Mutations in a minibinder designed against a bacterial Nudix hydrolase domain

The starting design was a helical minibinder of 72 residues, modeled against a bacterial Nudix hydrolase domain-containing protein.

Target sequence: MPSNPELQSAAENVTIVDENNHVLGAVPRRQMREEKLCHRATYVFVFNSKGQLYVQERTLSKDIYPGYFEPVTGGVVAEGESYDVAAVRELAEELGIENTPLEPLFHFYFHNEDCKVWGRVYCCQYDGELTLQEEEVAGVILESPEEVLSNRFSRRYTPDSLIALERLMHFYAGN

Starting binder sequence: LSKAFKDKIAFKLILSELNKVAKEQEKKGMSASLAKKIDDLQAALKDGIENGSGSPADLFSAYQAIVREAEQ

A model of the two together, with the target as the first chain:
Amino acid sequence: MPSNPELQSAAENVTIVDENNHVLGAVPRRQMREEKLCHRATYVFVFNSKGQLYVQERTLSKDIYPGYFEPVTGGVVAEGESYDVAAVRELAEELGIENTPLEPLFHFYFHNEDCKVWGRVYCCQYDGELTLQEEEVAGVILESPEEVLSNRFSRRYTPDSLIALERLMHFYAGN
Amino acid sequence: LSKAFKDKIAFKLILSELNKVAKEQEKKGMSASLAKKIDDLQAALKDGIENGSGSPADLFSAYQAIVREAEQ
């Protein structure tokens, strides 16, 4: 089934958890979306040396939030995969970023009528070239974190990533 | 990421949020006391961004106090 990436992605097994982030098992991604099951995802804030984030535009073929922007790179944690492994994998797949240390920051729970997710948030610094995965990433723009927050009503950002960014402000202010 | 880098991000985010509160309060008419607190915090945040002075935790607490006062 490699001729349609969305159908292949929808069949892949993803980790399902309870409300306390304990693993319950795994199901096809399509089932997770249809039943709105709680899953795990990674959220990596990728900064350049100027303090800007690589903000990606999701392709219109994405199964949730198609065409939205997000100030993070990451994705759903696959069956048998740890958060750390998933975060490294998603950076390599979506932006072509490799060999870049990730700093884990915090976990958070996000839910709305469309999804439930236990996220793990990371940051890293990267100033190199990007290789965008055409199936997942329609484009990338550079925005500072404060520009993202200022633009939240004029540009559609994924709501979970905005929550992660608001949490980041509290996290850095608490240090 | 260095502490200095993280602090600068925090200062910029706090300043952005404070500027939104200031704009809302100007529309409503604010007391001279609240106006001074906002002006002083804006200056401290700008100094933190430019020179690395101050503590993000202290300035965030000051921001939260301003928000609470504005909501009275």
């Amino acid at each position: 089934m490699p001729s349609n990436p969305e159908l292949q992605s929808a069949a892949e097994n993803v980790t399902i958890v309870d409300e306390n982030n304990h693993v319950l098992g795994a199901v096809p991604r399509r089932q997770m979306r249809e039943e709105k099951l709680c899953h795990r995802a990674t959220y990596v804030f990728v900064f350049n040396s100027k303090g800007q984030l690589y903000v990606q535009e999701r392709t219109l073929s994405k199964d949730i939030y198609p065409g939205y922007f997000e100030p993070v790179t990451g994705g759903v944690v696959a069956e048998g995969e740890s958060y750390d492994v998933a975060a490294v994998r998603e950076l390599a797949e979506e932006l072509g970023i490799e060999n870049t240390p990730l700093e884990p920051l915090f976990h958070f729970y996000f839910h709305n009528e469309d999804c439930k997710v236990w996220g793990r948030v990371y940051c890293c610094q990267y100033d190199g070239e990007l290789t965008l995965q055409e199936e997942e990433v329609a484009g990338v723009i550079l925005e500072s974190p404060e520009e993202v927050l200022s633009n939240r009503f004029s540009r559609r950002y994924t709501p979970d990533s905005l929550i992660a960014l608001e949490r980041l402000m509290h996290f850095y202010a608490g240090n | 990421l260095s502490k200095a880098f993280k602090d600068k991000i925090a200062f910029k985010l706090i300043l952005s949020e404070l500027n939104k509160v200031a704009k809302e309060q100007e529309k409503k008419g604010m007391s001279a006391s609240l106006a001074k607190k906002i002006d002083d915090l804006q200056a401290a945040l700008k100094d933190g961004i430019e020179n690395g002075s101050g503590s993000p935790a202290d300035l965030f607490s000051a921001y939260q106090a301003i928000v609470r006062e504005a909501e009275q």

The binder's first helix lay across a largely nonpolar target surface formed by F47, P145, L149, M169 and Y172, with charged E103 and R152 toward either end. Its third helix met the target around H170 and A173. All structures and effects on binding described here were computed, and none was tested by experiment. Each trial was compared with the parent, the best design up to that point.

Trial 1 changed E to I at position 17, in the binder's first helix, and scored about level with the parent, which was retained. The glutamate had formed a salt bridge with target R152 and rested against M169. Isoleucine kept only the M169 contact, suggesting that the charge pair contributed little net benefit.

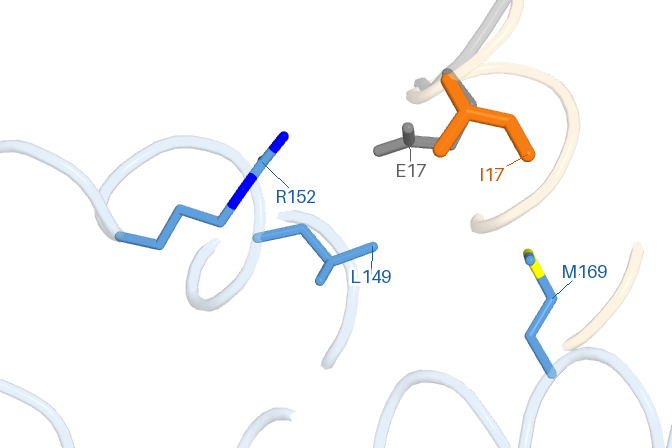
E to I at position 17, with the old side chain in gray, the new one in orange and target L149, R152 and M169 in blue. Throughout, dashed lines are the polar contacts of just the one model drawn; only those that persist from model to model count as bonds in the text.

In trial 2, I to M at position 9 scored far below the parent. This first-helix isoleucine sat against the target's aromatic F47 and Y172. Methionine touched both and also reached P145, but its longer, more flexible chain may have fitted the space less well.

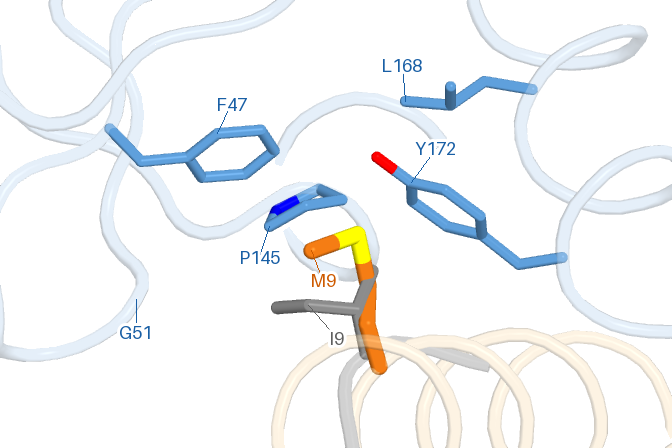
I to M at position 9, with target F47, G51, P145, L168 and Y172.

Trial 3 tested I to L at position 9 and scored below the parent. Leucine likewise added target P145 to the F47 and Y172 contacts. Because leucine and isoleucine are the same size, the result pointed to shape, with branching near the backbone apparently preferred.

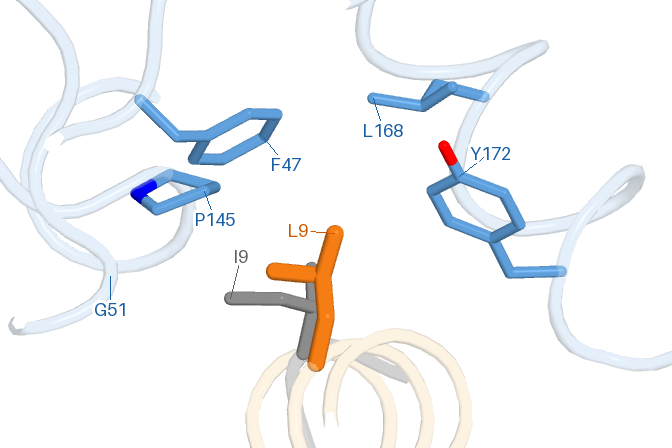
I to L at position 9, with target F47, G51, P145, L168 and Y172.

Trial 4 combined P to A at position 56 with F to V at position 60, and the pair scored far below the parent. Both original residues, in the third helix, had touched target A173, and F60 had also met H170. The variant could not be placed reliably on the target. Smaller side chains may have left this patch poorly covered, although neither mutation was tested alone.

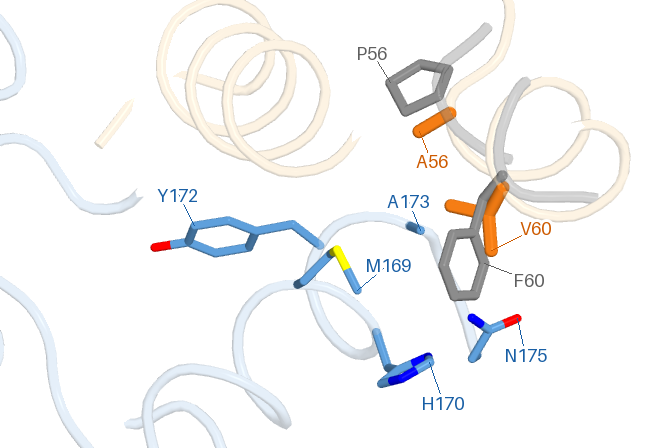
P to A at position 56 and F to V at position 60, with target M169, H170, Y172, A173 and N175.

With E to W at position 17, trial 5 scored far below the parent. Tryptophan gave up the R152 salt bridge and lay against target L149, E166 and M169, while binder L13 lost contact with target E146. The bulky ring may have disturbed the seating of the helix.

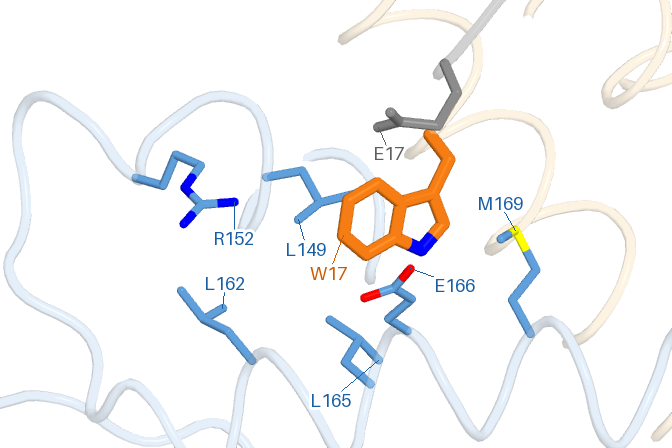
E to W at position 17, with target L149, R152, L162, L165, E166 and M169.

Trial 6 introduced I to K at position 9 and scored far below the parent. No dependable pose emerged. Lysine would bring a long, charged chain to the spot where isoleucine met target F47 and Y172, and shielding a charge from water is generally costly.

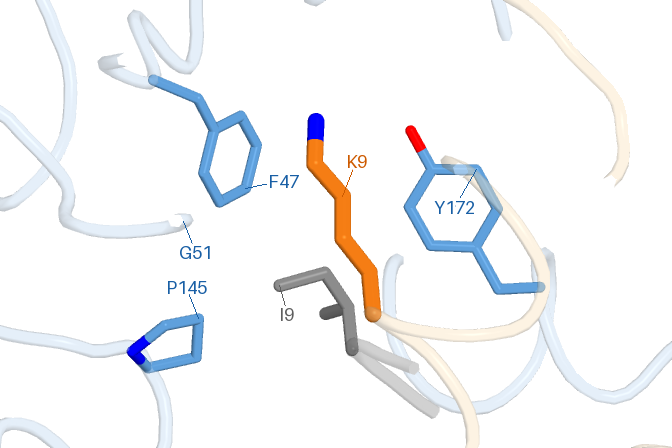
I to K at position 9, with target F47, G51, P145 and Y172.

In trial 7, L to M at position 1 together with A to S at position 57 scored about the same as the parent and was not kept. At the binder's N-terminus, methionine reproduced leucine's contacts with target F47, C123 and Q125. In the third helix, serine preserved the hydrogen bond to target A173, which joined the backbones and needed no particular side-chain group.

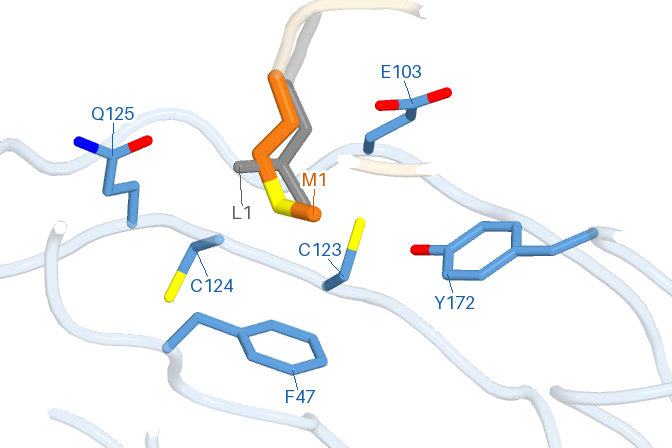
L to M at position 1, with target F47, E103, C123, C124, Q125 and Y172.

Trial 8 changed L to Q at position 1, scored above the parent and replaced it. Glutamine exchanged the packing against target F47, C123 and Q125 for a hydrogen bond to the backbone of C124, and binder E17 gained contact with target L149. An amide able to pair with the target's backbone probably suited this terminal position better than a purely nonpolar group.

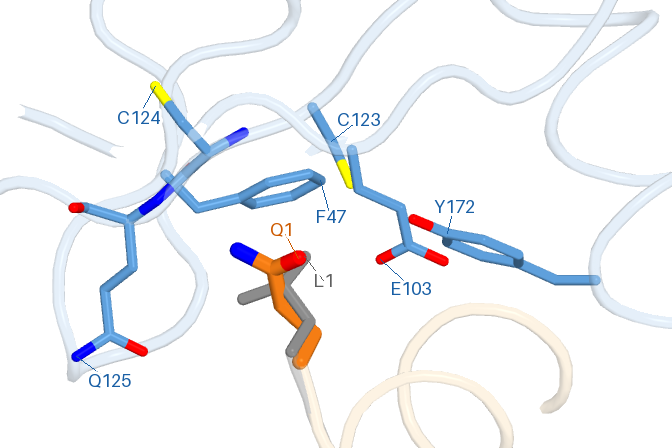
L to Q at position 1, with target F47, E103, C123, C124, Q125 and Y172.

Trial 9, S to A at position 16, scored above the parent and was carried forward. This first-helix serine had touched target E146 and hydrogen-bonded to S150, whereas alanine lay against E146 and L149. Binder L13 gained contact with target L165, and binder K20 lost its hydrogen bond to the L149 backbone but met F153. Added nonpolar packing and alanine's preference for helices may have outweighed the lost hydrogen bonds.

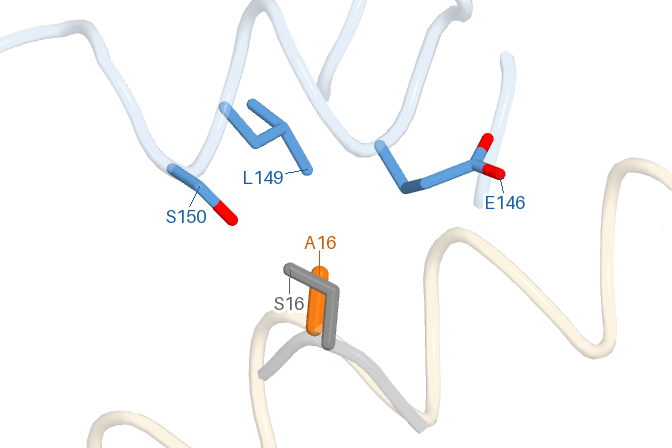
S to A at position 16, with target E146, L149 and S150.

In trial 10, E to L at position 17 scored far below the parent. Glutamate had by then been contacting target L149 and M169 as well as pairing with R152, and the leucine variant had no reliable pose. The contacts did not explain this, since isoleucine had removed the same charge harmlessly in an earlier parent.

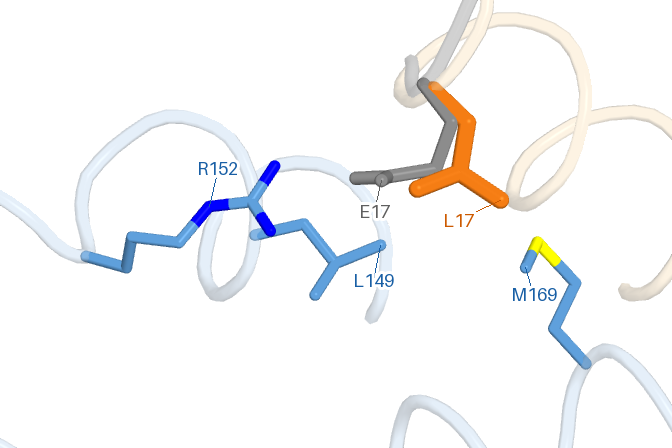
E to L at position 17, laid onto the parent's pose, with target L149, R152 and M169.

Trial 11 made the mutation F to N at position 5, which scored far below the parent. The phenylalanine, early in the first helix, had rested on target F47 and G51. With asparagine, the binder's placement became uncertain. The ring's packing was gone, and asparagine's low helix propensity may also have mattered.

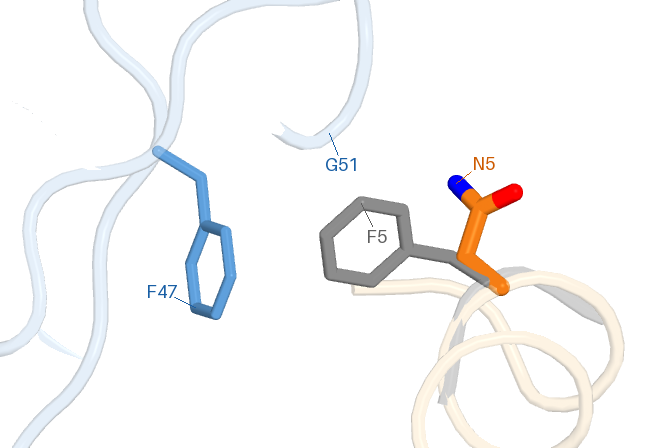
F to N at position 5, with target F47 and G51.

Trial 12 paired F to T at position 5 with F to M at position 60, scored above the parent and became the new one. Threonine made no persistent target contact, so the ring at position 5 was dispensable in this combination, and its loss alone might not explain trial 11. Methionine kept F60's contacts with target M169, H170 and A173, but not N175. Binder Q1 gained packing on target F47 and a hydrogen bond to Y172, binder A10 reached A173, and binder I9 lost a contact with P145. The interface appeared to have resettled, but the gain could not be assigned to either mutation.

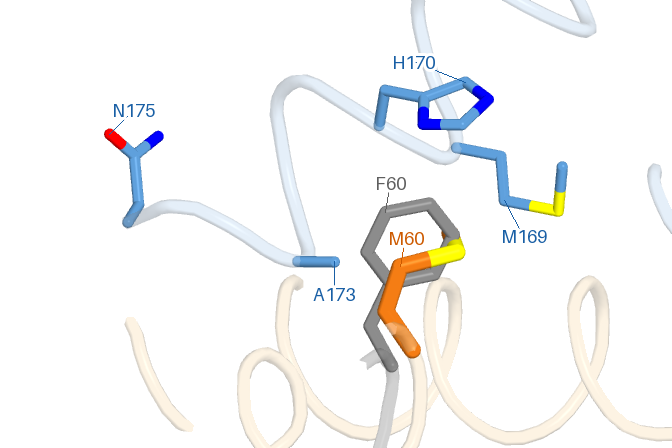
F to M at position 60, with target M169, H170, A173 and N175.

With A to I at position 57, trial 13 scored far below the parent. The backbone hydrogen bond to target A173 survived, isoleucine touched G174, and binder Q1 gained packing on Y172. These contacts offered no clear cause, although a large branched group may be awkward where the backbones approach so closely.

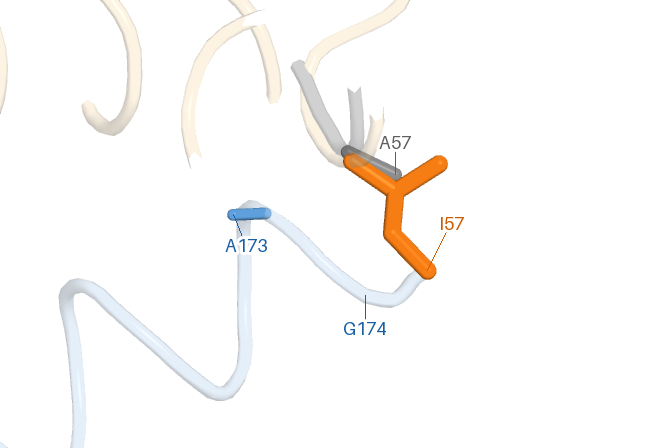
A to I at position 57, with target A173 and G174.

Trial 14 changed L to I at position 13 and scored far below the parent. Leucine, midway along the first helix, had nestled among target P145, E146, L149, L165 and M169. The isoleucine variant yielded no trustworthy pose, suggesting that a branch nearer the backbone could not match this pocket.

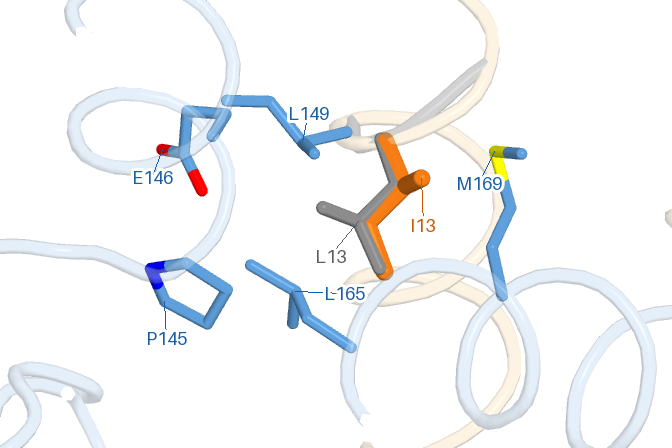
L to I at position 13, laid onto the parent's pose, with target P145, E146, L149, L165 and M169.

In trial 15, L to F at position 13 scored below the parent. Phenylalanine retained only target L149 and M169. Binder I9 gained contact with M169, but K12 lost target E146, and Q1 lost both its packing on C123 and a backbone hydrogen bond with E103. The ring probably sat less deeply than leucine and shifted the helix.

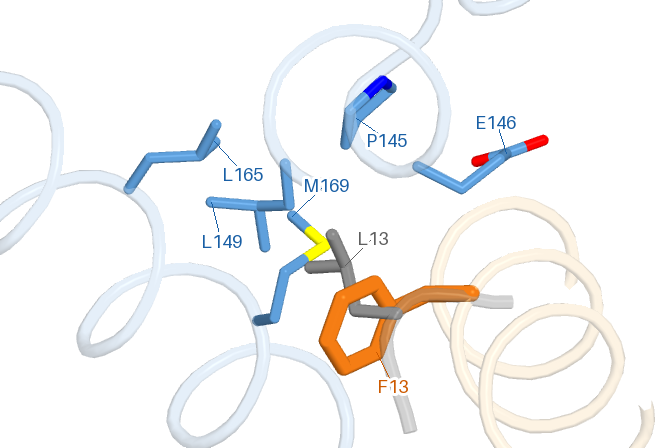
L to F at position 13, with target P145, E146, L149, L165 and M169.

Trial 16 combined Q to N at position 1 with K to L at position 6 and scored far below the parent. Q1 had packed against target F47 and C123 and hydrogen-bonded with E103 and Y172, while K6, in the first helix, had formed a salt bridge with E103 and leaned on Y172. The variant's pose was unresolved. The shorter amide, the missing charge or both could have been responsible.

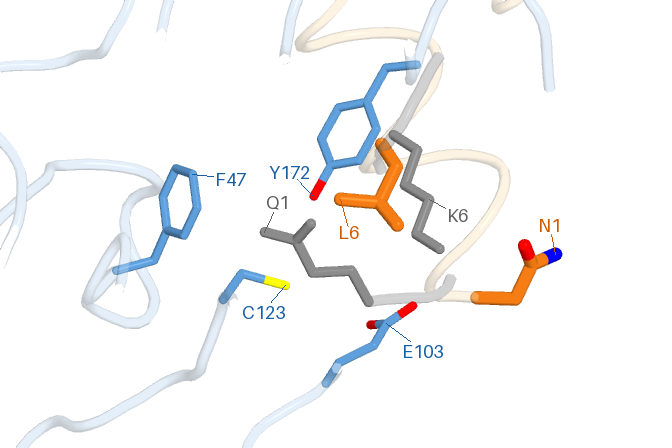
Q to N at position 1 and K to L at position 6, laid onto the parent's pose, with target F47, E103, C123 and Y172.

Trial 17, E to A at position 17, scored on a par with the parent and was not adopted. Alanine only grazed target L149 and M169 and could not pair with R152, again suggesting that this salt bridge was optional.

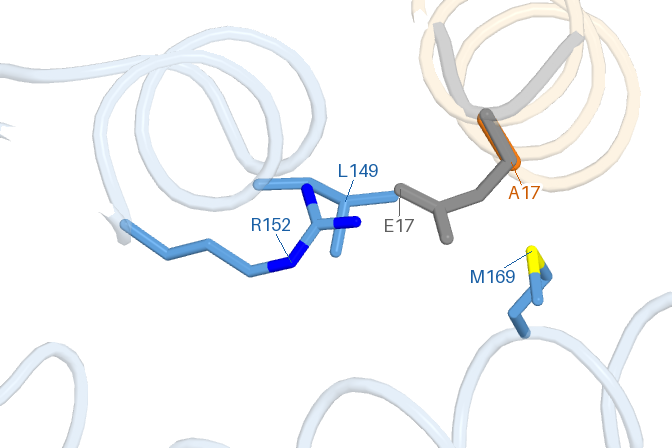
E to A at position 17, with target L149, R152 and M169.

The best design overall came from trial 12. It carried L to Q at position 1, F to T at position 5, S to A at position 16 and F to M at position 60. It scored far above the starting design, and its interface was predicted with confidence.

Final binder sequence: QSKATKDKIAFKLILAELNKVAKEQEKKGMSASLAKKIDDLQAALKDGIENGSGSPADLMSAYQAIVREAEQ

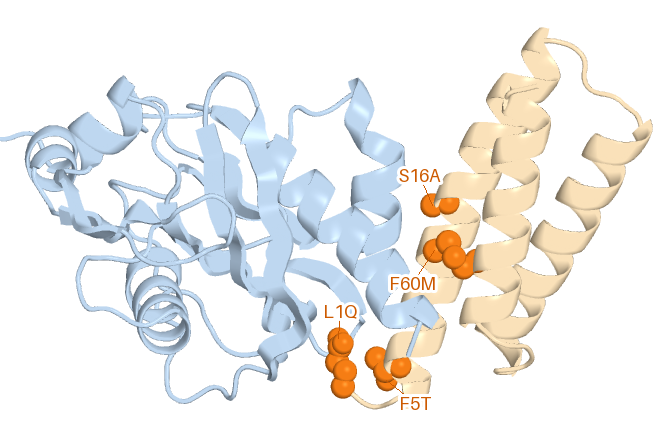
The final complex, with the target in pale blue, the binder in pale orange and side chains differing from the start as orange spheres.

Overall, the predictions favored a precisely shaped nonpolar core on the binder's first helix: isoleucine at position 9 against target F47 and Y172, and leucine at position 13 among target P145, L149, L165 and M169. Every replacement tried at these positions, even an isomer, weakened predicted binding. Around this core, they favored a hydrogen-bonding glutamine at position 1 and a small, nonpolar alanine at position 16. Threonine at position 5 and methionine at position 60 were supported only as a pair, and the case for keeping binder K6 opposite target E103, or binder P56 against A173, also rested on combined mutations.

Position 57 appeared to need a small side chain beside target A173, and position 17 accepted glutamate, isoleucine or alanine. The predictions argued against tryptophan or leucine at position 17, asparagine at position 5, charge at position 9 and bulk at position 57. On this target, side-chain fit appeared to matter more than added contacts.